# Designing a minibinder for DNA polymerase III subunit chi

The target is DNA polymerase III subunit chi from Pseudomonadota.

Target sequence: MKSEINFYQVDETIIKSLAPLLLKILDEKKKVLVFCADSMQIREFDSALWSYGRNKFIPHATIFDREFELERQPVLLTDKEENLNKADYLVFLREPSEAFVSSFKRVFYFYEQGKFSTKIKPTNSYRKENGKWVKLGY

Starting binder: SEEELKEKISKVFNEIVEIAQAENGDPKIKDMILLMRDDLPAVDPIYGVGAAQSLQKELVKILKEEYGISEETLEKIKAKFKEIQELIDAAQ

Backbone model:
């Protein structure tokens, strides 16, 4: 399967750009796996997603939510290369294997200016400028 | 019907408010629970149960950590979220 791989250079925190993407994907009725760097980032993003936007709720769980049916979670935060929620799309914040990337239809990489750190090659690249995503011409 | 499901789930959320406020009458508790009700995509066949589980986790955490709700009361609230999940599953 050839994955669509989208890179997003953010102009603020990653969460401020990730959360709107997650809402859009949920409107498309797709599931998302978020591949975090470590357990600290899982907990940070878990907390941040709950405090994001007063009027919008993003249903999500982490791999530490042992009492939940992880396969039923629309958004799952993990630090393992296992597609436990049967997600259609991958967001990676930690370098994934190429095999893992290839198992998803669409893949997203978010990075802050000056913190680009992946060997994965994108099919599309974007940068946030004045509140709008600008497609980079490469 | 979708309206019947939403009405049944809304009644369960009202019960959750009553259970929590028996221990802590802070109106922010009610406001938060009803906002969660409004955001639940209960009629969504893909997301409804997972969203209900996610709401349960966050509500239970907040009620325990910020409002001092007892474990006995939190277990009653978890049972109500199980009712919500069963309503969503039955409607599929």

All structures here are computed, so read every effect on binding as a prediction, not a measurement.

## Binder helices 2 and 3, around the target's Phe57 and Trp50

The starting binder is the initial reference. Step 1 puts asparagine in place of its Asp39, a helix 2 residue resting against the target's Phe57. Binding is expected to stay about the same, so the reference stands. Asn39 only grazes the target's Asn55 and Phe57, which suggests that the negative charge matters little here.

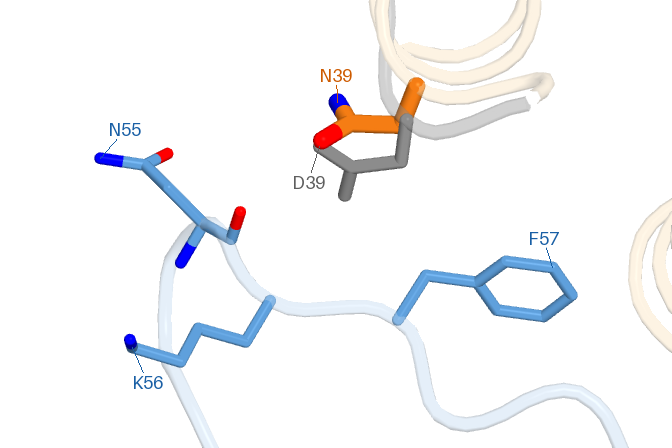
Asparagine in place of Asp39 near the target's Asn55, Lys56 and Phe57, with the old side chain gray, the new one orange and the target's residues blue. Dashes in these pictures mark polar contacts in a single prediction; some don't hold up in repeat predictions, and the text doesn't count them.

Step 2 tries alanine in place of Leu55, which meets the target's Phe57 from helix 3. The predicted effect is negligible, and leucine stays. Alanine still reaches the ring, so the full bulk of leucine seems dispensable, although the binder's Ser54 loses contact with the target's Trp50.

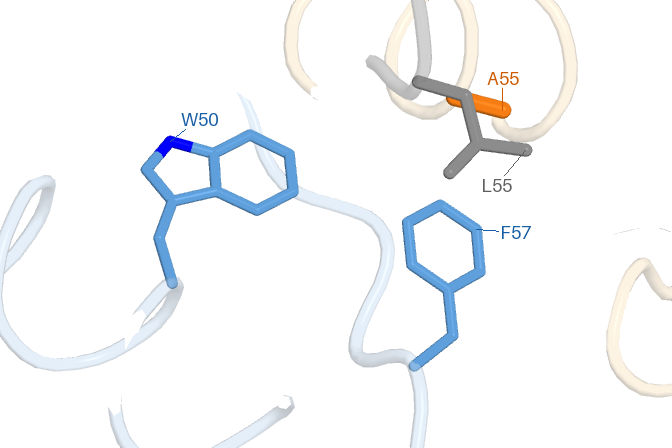
Alanine in place of Leu55, with the target's Trp50 and Phe57.

Step 3 combines leucine in place of Asp39 with phenylalanine in place of Lys57. Asp39 touches the target's Phe57, while Lys57, on helix 3, forms salt bridges with the target's Asp46 and Asp65 and lies along Asp65 and Phe68. The pair is expected to hurt and is dropped. The modeled binding position becomes unreliable, leaving no new contacts to interpret. Taking a positive charge away from an acidic patch is a plausible cause, but neither mutation is tested alone.

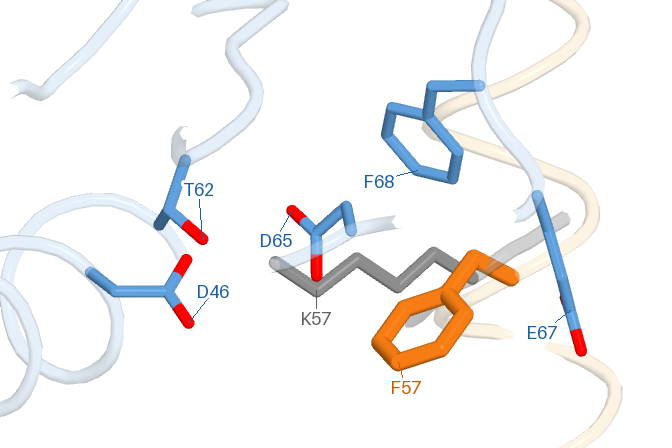
Phenylalanine in place of Lys57, with the target's Asp46, Asp65 and Phe68.

In step 4 we have aspartate in place of Glu58, a helix 3 residue that leans on the target's Trp50 and hydrogen-bonds to it. No real change is expected, and the reference is unchanged. The shorter acid touches the ring without the hydrogen bond, so that bond may be worth little. The binder's Ile62 also reaches Trp50, while Ser54 lets go of it.

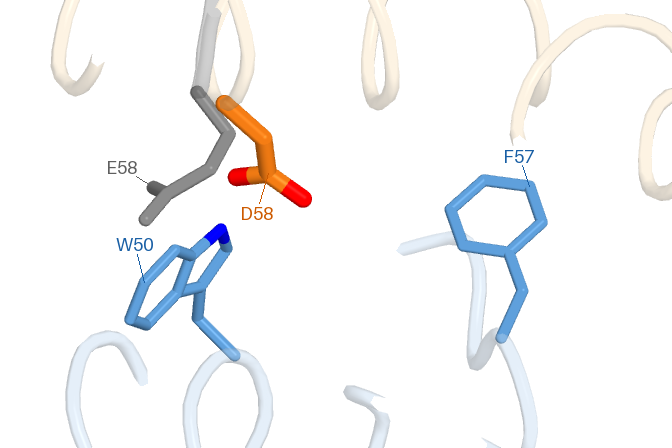
Aspartate in place of Glu58, with the target's Trp50 and Phe57.

Step 5 places methionine in place of the same Glu58, removing the charge beside the target's Trp50. The prediction is again level, so glutamate remains. Methionine lies against both Trp50 and Phe57, and the binder's Ile46 reaches the target's Lys31, while Ser54 leaves Trp50. The added nonpolar contact apparently brings no net benefit.

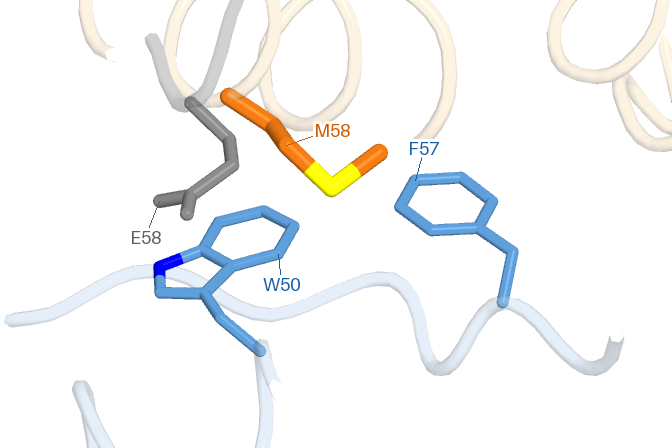
Methionine in place of Glu58, with the target's Trp50 and Phe57.

Step 6 introduces arginine in place of Gly50, which sits early in helix 3 and skims the target's Arg72, Gln73 and Pro74. This is expected to hurt badly and is discarded. No convincing bound arrangement emerges. Glycine probably lets the helix approach this target loop closely, leaving little room for a long side chain.

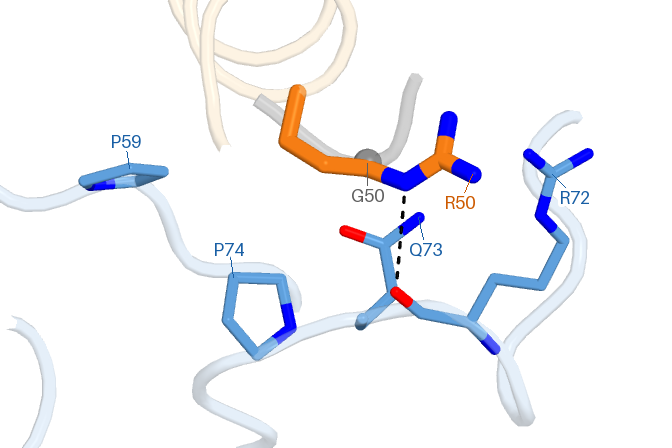
Arginine in place of Gly50, with the target's Pro59, Arg72, Gln73 and Pro74.

Step 7 uses valine in place of Glu58, the hydrogen-bond partner of the target's Trp50. Predicted binding is essentially unchanged, and the mutation is not kept. Valine still touches the ring, and the binder's Leu35 settles against the target's Asn55. Varied side chains can cover Trp50, which likely explains the tolerance here.

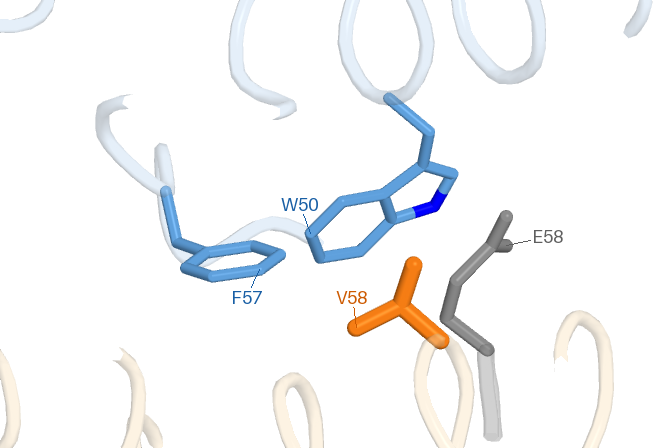
Valine in place of Glu58, with the target's Trp50 and Phe57.

For step 8, take isoleucine in place of Gly50, again beside the target's Arg72 to Pro74. It is expected to hurt a great deal, so glycine stays. The model cannot place this binder with any certainty either. Since charged and nonpolar replacements fare alike, size is the likelier problem.

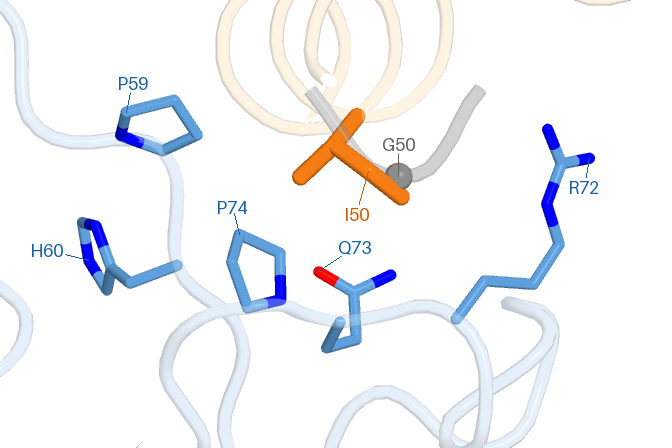
Isoleucine in place of Gly50, with the target's Pro59, His60, Arg72, Gln73 and Pro74.

Step 9 puts glycine in place of Ala51, whose methyl group nestles against the target's Phe57 and Pro59. The expected effect is neutral, and alanine is retained. Glycine has only a faint contact with Pro59, so the methyl seems to contribute little in this reference.

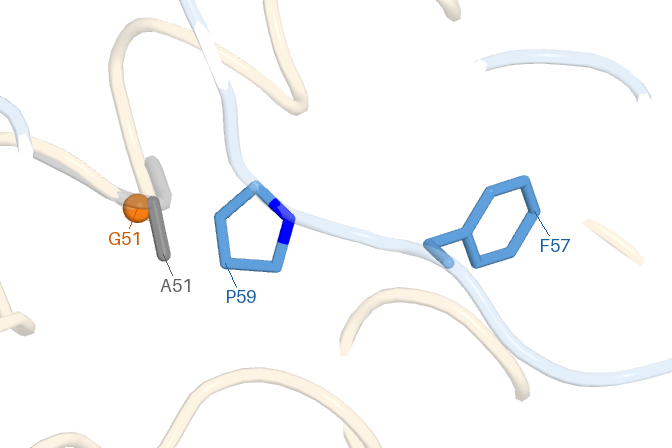
Glycine in place of Ala51, with the target's Phe57 and Pro59.

## The loop between binder helices 2 and 3

Step 10 tries phenylalanine in place of Tyr47. The tyrosine lies against the target's Leu26, Lys29 and Pro74 and hydrogen-bonds to the backbone of Leu26, Lys29 and Lys30. This mutation is expected to help, and it becomes the reference. Phe47 gives up the hydrogen bonds but keeps the other contacts and now also presses against Lys30 and Lys31, while the binder's Ile46 reaches Lys31. Lysine side chains are largely hydrocarbon, so the pocket may suit a plain ring better than a hydroxyl that must shed water to enter.

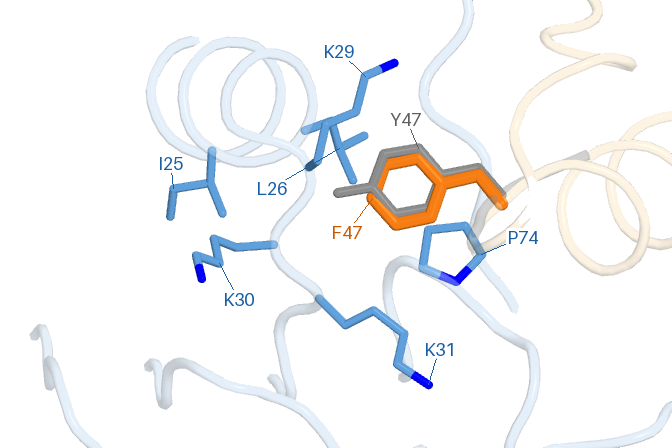
Phenylalanine in place of Tyr47, with the target's Leu26, Lys29, Lys30, Lys31 and Pro74.

## Binder helices 2 and 3, near the target's Asn55 and Gln73

Step 11 brings leucine in place of Gln53. This helix 3 glutamine touches the target's Phe68 and hydrogen-bonds to Gln73 and the backbone of Glu69. The change is expected to hurt, so it is set aside. Leucine keeps only the Phe68 contact. Elsewhere, the binder's Leu35 and Met36 meet the target's Phe57, Asp39 meets Lys56, and Ser54 leaves Phe57. In this setting, the new contacts apparently do not make up for the lost hydrogen bonds.

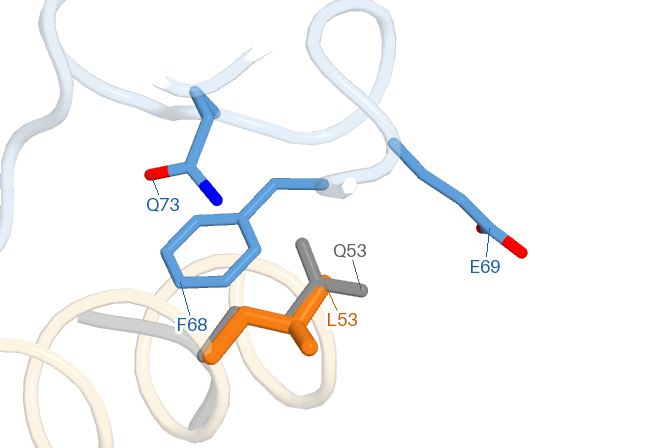
Leucine in place of Gln53, with the target's Phe68, Glu69 and Gln73.

Step 12 pairs isoleucine in place of Leu55, which touches the target's Phe57, with asparagine in place of Gln56, which has no lasting target contact. Together they are expected to hurt, and both are dropped. Ile55 still meets Phe57, and Asn56 stays clear of the target. The binder's Asp39 gains a hydrogen bond to the Phe57 backbone, while Ser54 loses touch with that residue. Both replacements favor helices less than the originals, so a less stable helix 3 is one possibility.

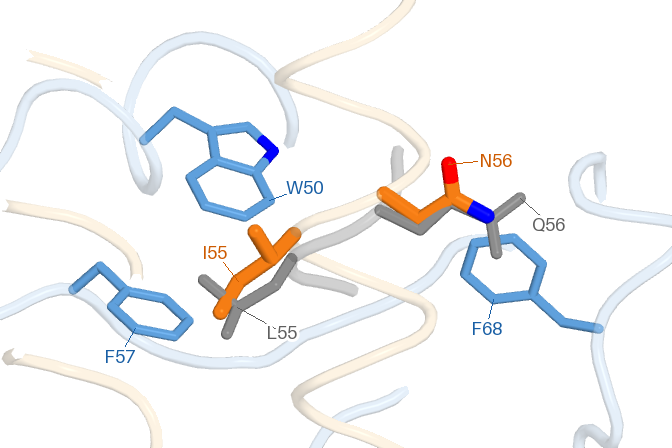
Isoleucine in place of Leu55 and asparagine in place of Gln56, with the target's Trp50, Phe57 and Phe68.

Step 13 tests glutamine in place of Leu35, a helix 2 residue that just brushes the target's Asn55. It is expected to help and joins Phe47 in the reference. Gln35 holds no consistent target contact in this comparison, while the binder's Ala51 takes over from Ser54 against the target's Phe57. The contacts explain little, though a polar residue may suit this edge of the interface.

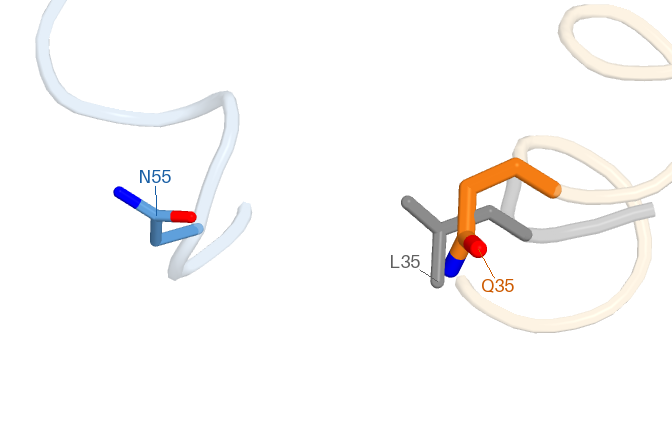
Glutamine in place of Leu35, with the target's Asn55.

Step 14 combines leucine in place of Gln53 with arginine in place of Glu58. Gln53 still touches the target's Phe68 and bonds to Glu69 and Gln73. Glu58 rests on Trp50 and, in this reference, forms a salt bridge with the target's Arg54. The combination is expected to help, so both mutations are carried forward. Leu53 only grazes Glu69 and Gln73, and Arg58 lies against Trp50. The binder's Val43 now meets the target's Phe57 and Pro59, and the Gly50 backbone hydrogen-bonds to Gln73.

A slight reseating of the binder may be the reason, and arginine can also interact favorably with an aromatic ring. Neither mutation can take the credit, since Arg58 is never tested alone and Leu53 alone is predicted to hurt an earlier reference.

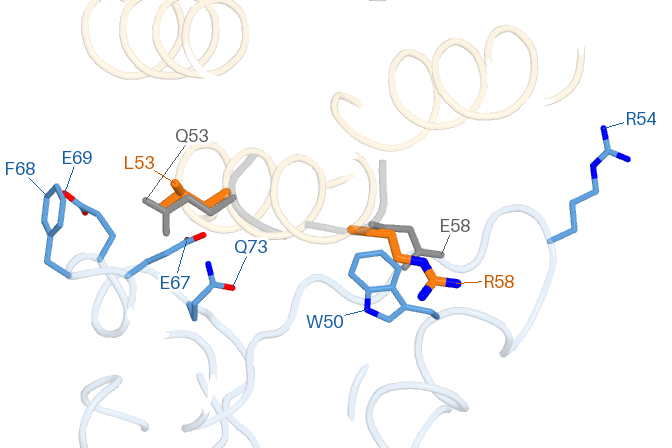
Leucine in place of Gln53 and arginine in place of Glu58, with the target's Trp50, Arg54, Phe68, Glu69 and Gln73.

## Binder helices 1, 2 and 4

Step 15 puts serine in place of Asp89, which forms a salt bridge from helix 4 to the target's Arg72. The mutation is expected to hurt severely, so aspartate stays. Serine makes no lasting contact. The binder's Val43 also loses the target's Phe57 and Pro59, and Ala51 loses Phe57, suggesting that the salt bridge helps hold the whole binder in position.

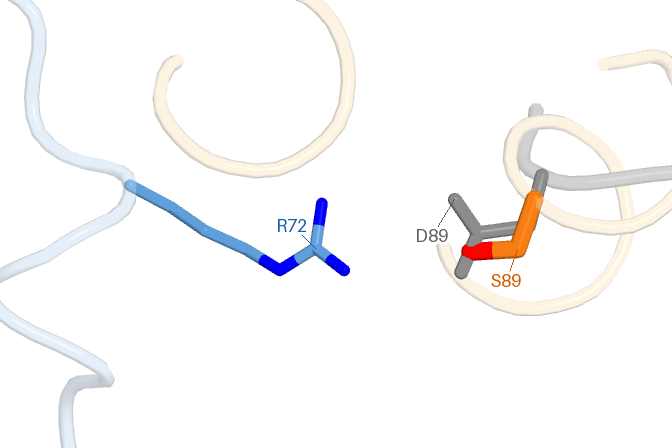
Serine in place of Asp89, with the target's Arg72.

Step 16 has serine in place of Ala22, a helix 1 residue without regular target contact, and asparagine in place of Asp39, which touches the target's Phe57. Expect this pair to hurt considerably; neither is kept. Ser22 stays off the target and Asn39 still touches Phe57. The binder's Ser54 reaches the target's Trp50, but Val43 and Ala51 lose the same contacts as in step 15. Asn39 alone is predicted to be neutral in the starting binder, so Ser22 may disturb the fold, though the different reference leaves that uncertain.

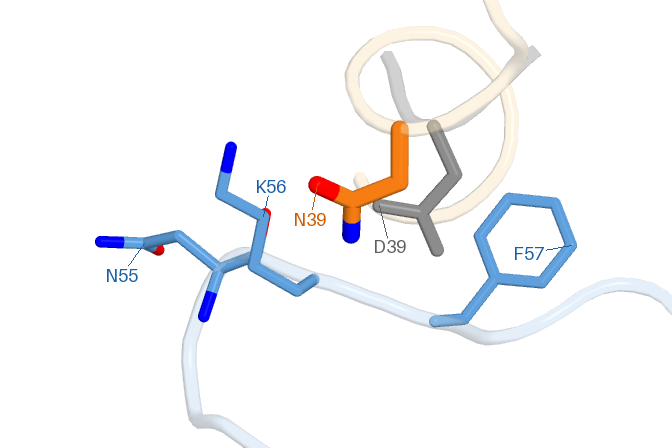
Asparagine in place of Asp39, with the target's Asn55, Lys56 and Phe57.

Step 17 tries glycine in place of Ala42, a helix 2 residue with no persistent target contact. This is expected to hurt substantially, and the reference stands. Glycine makes no persistent contact either, but neighboring Val43 comes away from the target's Phe57 and Pro59. Extra flexibility probably loosens the helix end that positions Val43.

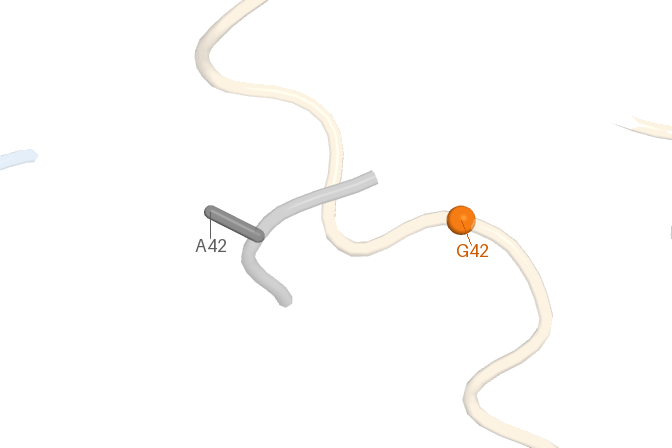
Glycine in place of Ala42, with the old binder laid onto the new pose and no target residue close enough to draw.

## The resulting interface and what the target wants

The best design overall comes from step 14 and carries Gln35, Phe47, Leu53 and Arg58. It is predicted to bind far better than the start, with a confidently modeled interface in which Gln35 does hydrogen-bond to the target's Asn55.

Final binder: SEEELKEKISKVFNEIVEIAQAENGDPKIKDMILQMRDDLPAVDPIFGVGAALSLQKRLVKILKEEYGISEETLEKIKAKFKEIQELIDAAQ

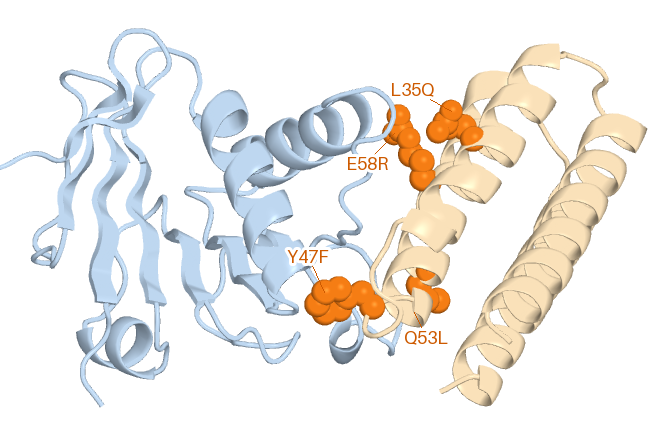
The final complex, with the target pale blue, the binder pale orange and the side chains that differ from the start as orange spheres.

The predictions favor a nonpolar aromatic ring at binder position 47, among the target's Leu26, Lys29 to Lys31 and Pro74, and an acid at 89 facing the target's Arg72. They favor glycine at 50, polar glutamine at 35, and Leu53 when accompanied by Arg58.

The binder's Val43, Ala51 and Leu55 provide nonpolar cover around the target's Phe57, although smaller residues at 51 and 55 are tolerated in the starting binder. Position 58 accepts varied side chains against the target's Trp50. Lys57 is worth keeping opposite the target's Asp46 and Asp65, though it is only tested in a pair. The binder's Asp44 salt bridge to Lys29, Val49 contact with Arg72 and Ser54 hydrogen bond to the His60 backbone are present at both start and finish, but untested.

The predictions argue against bulk at binder position 50, losing the charge at 89, and changes likely to loosen the binder's helices, such as glycine at 42, even where the residue itself does not hold on to the target.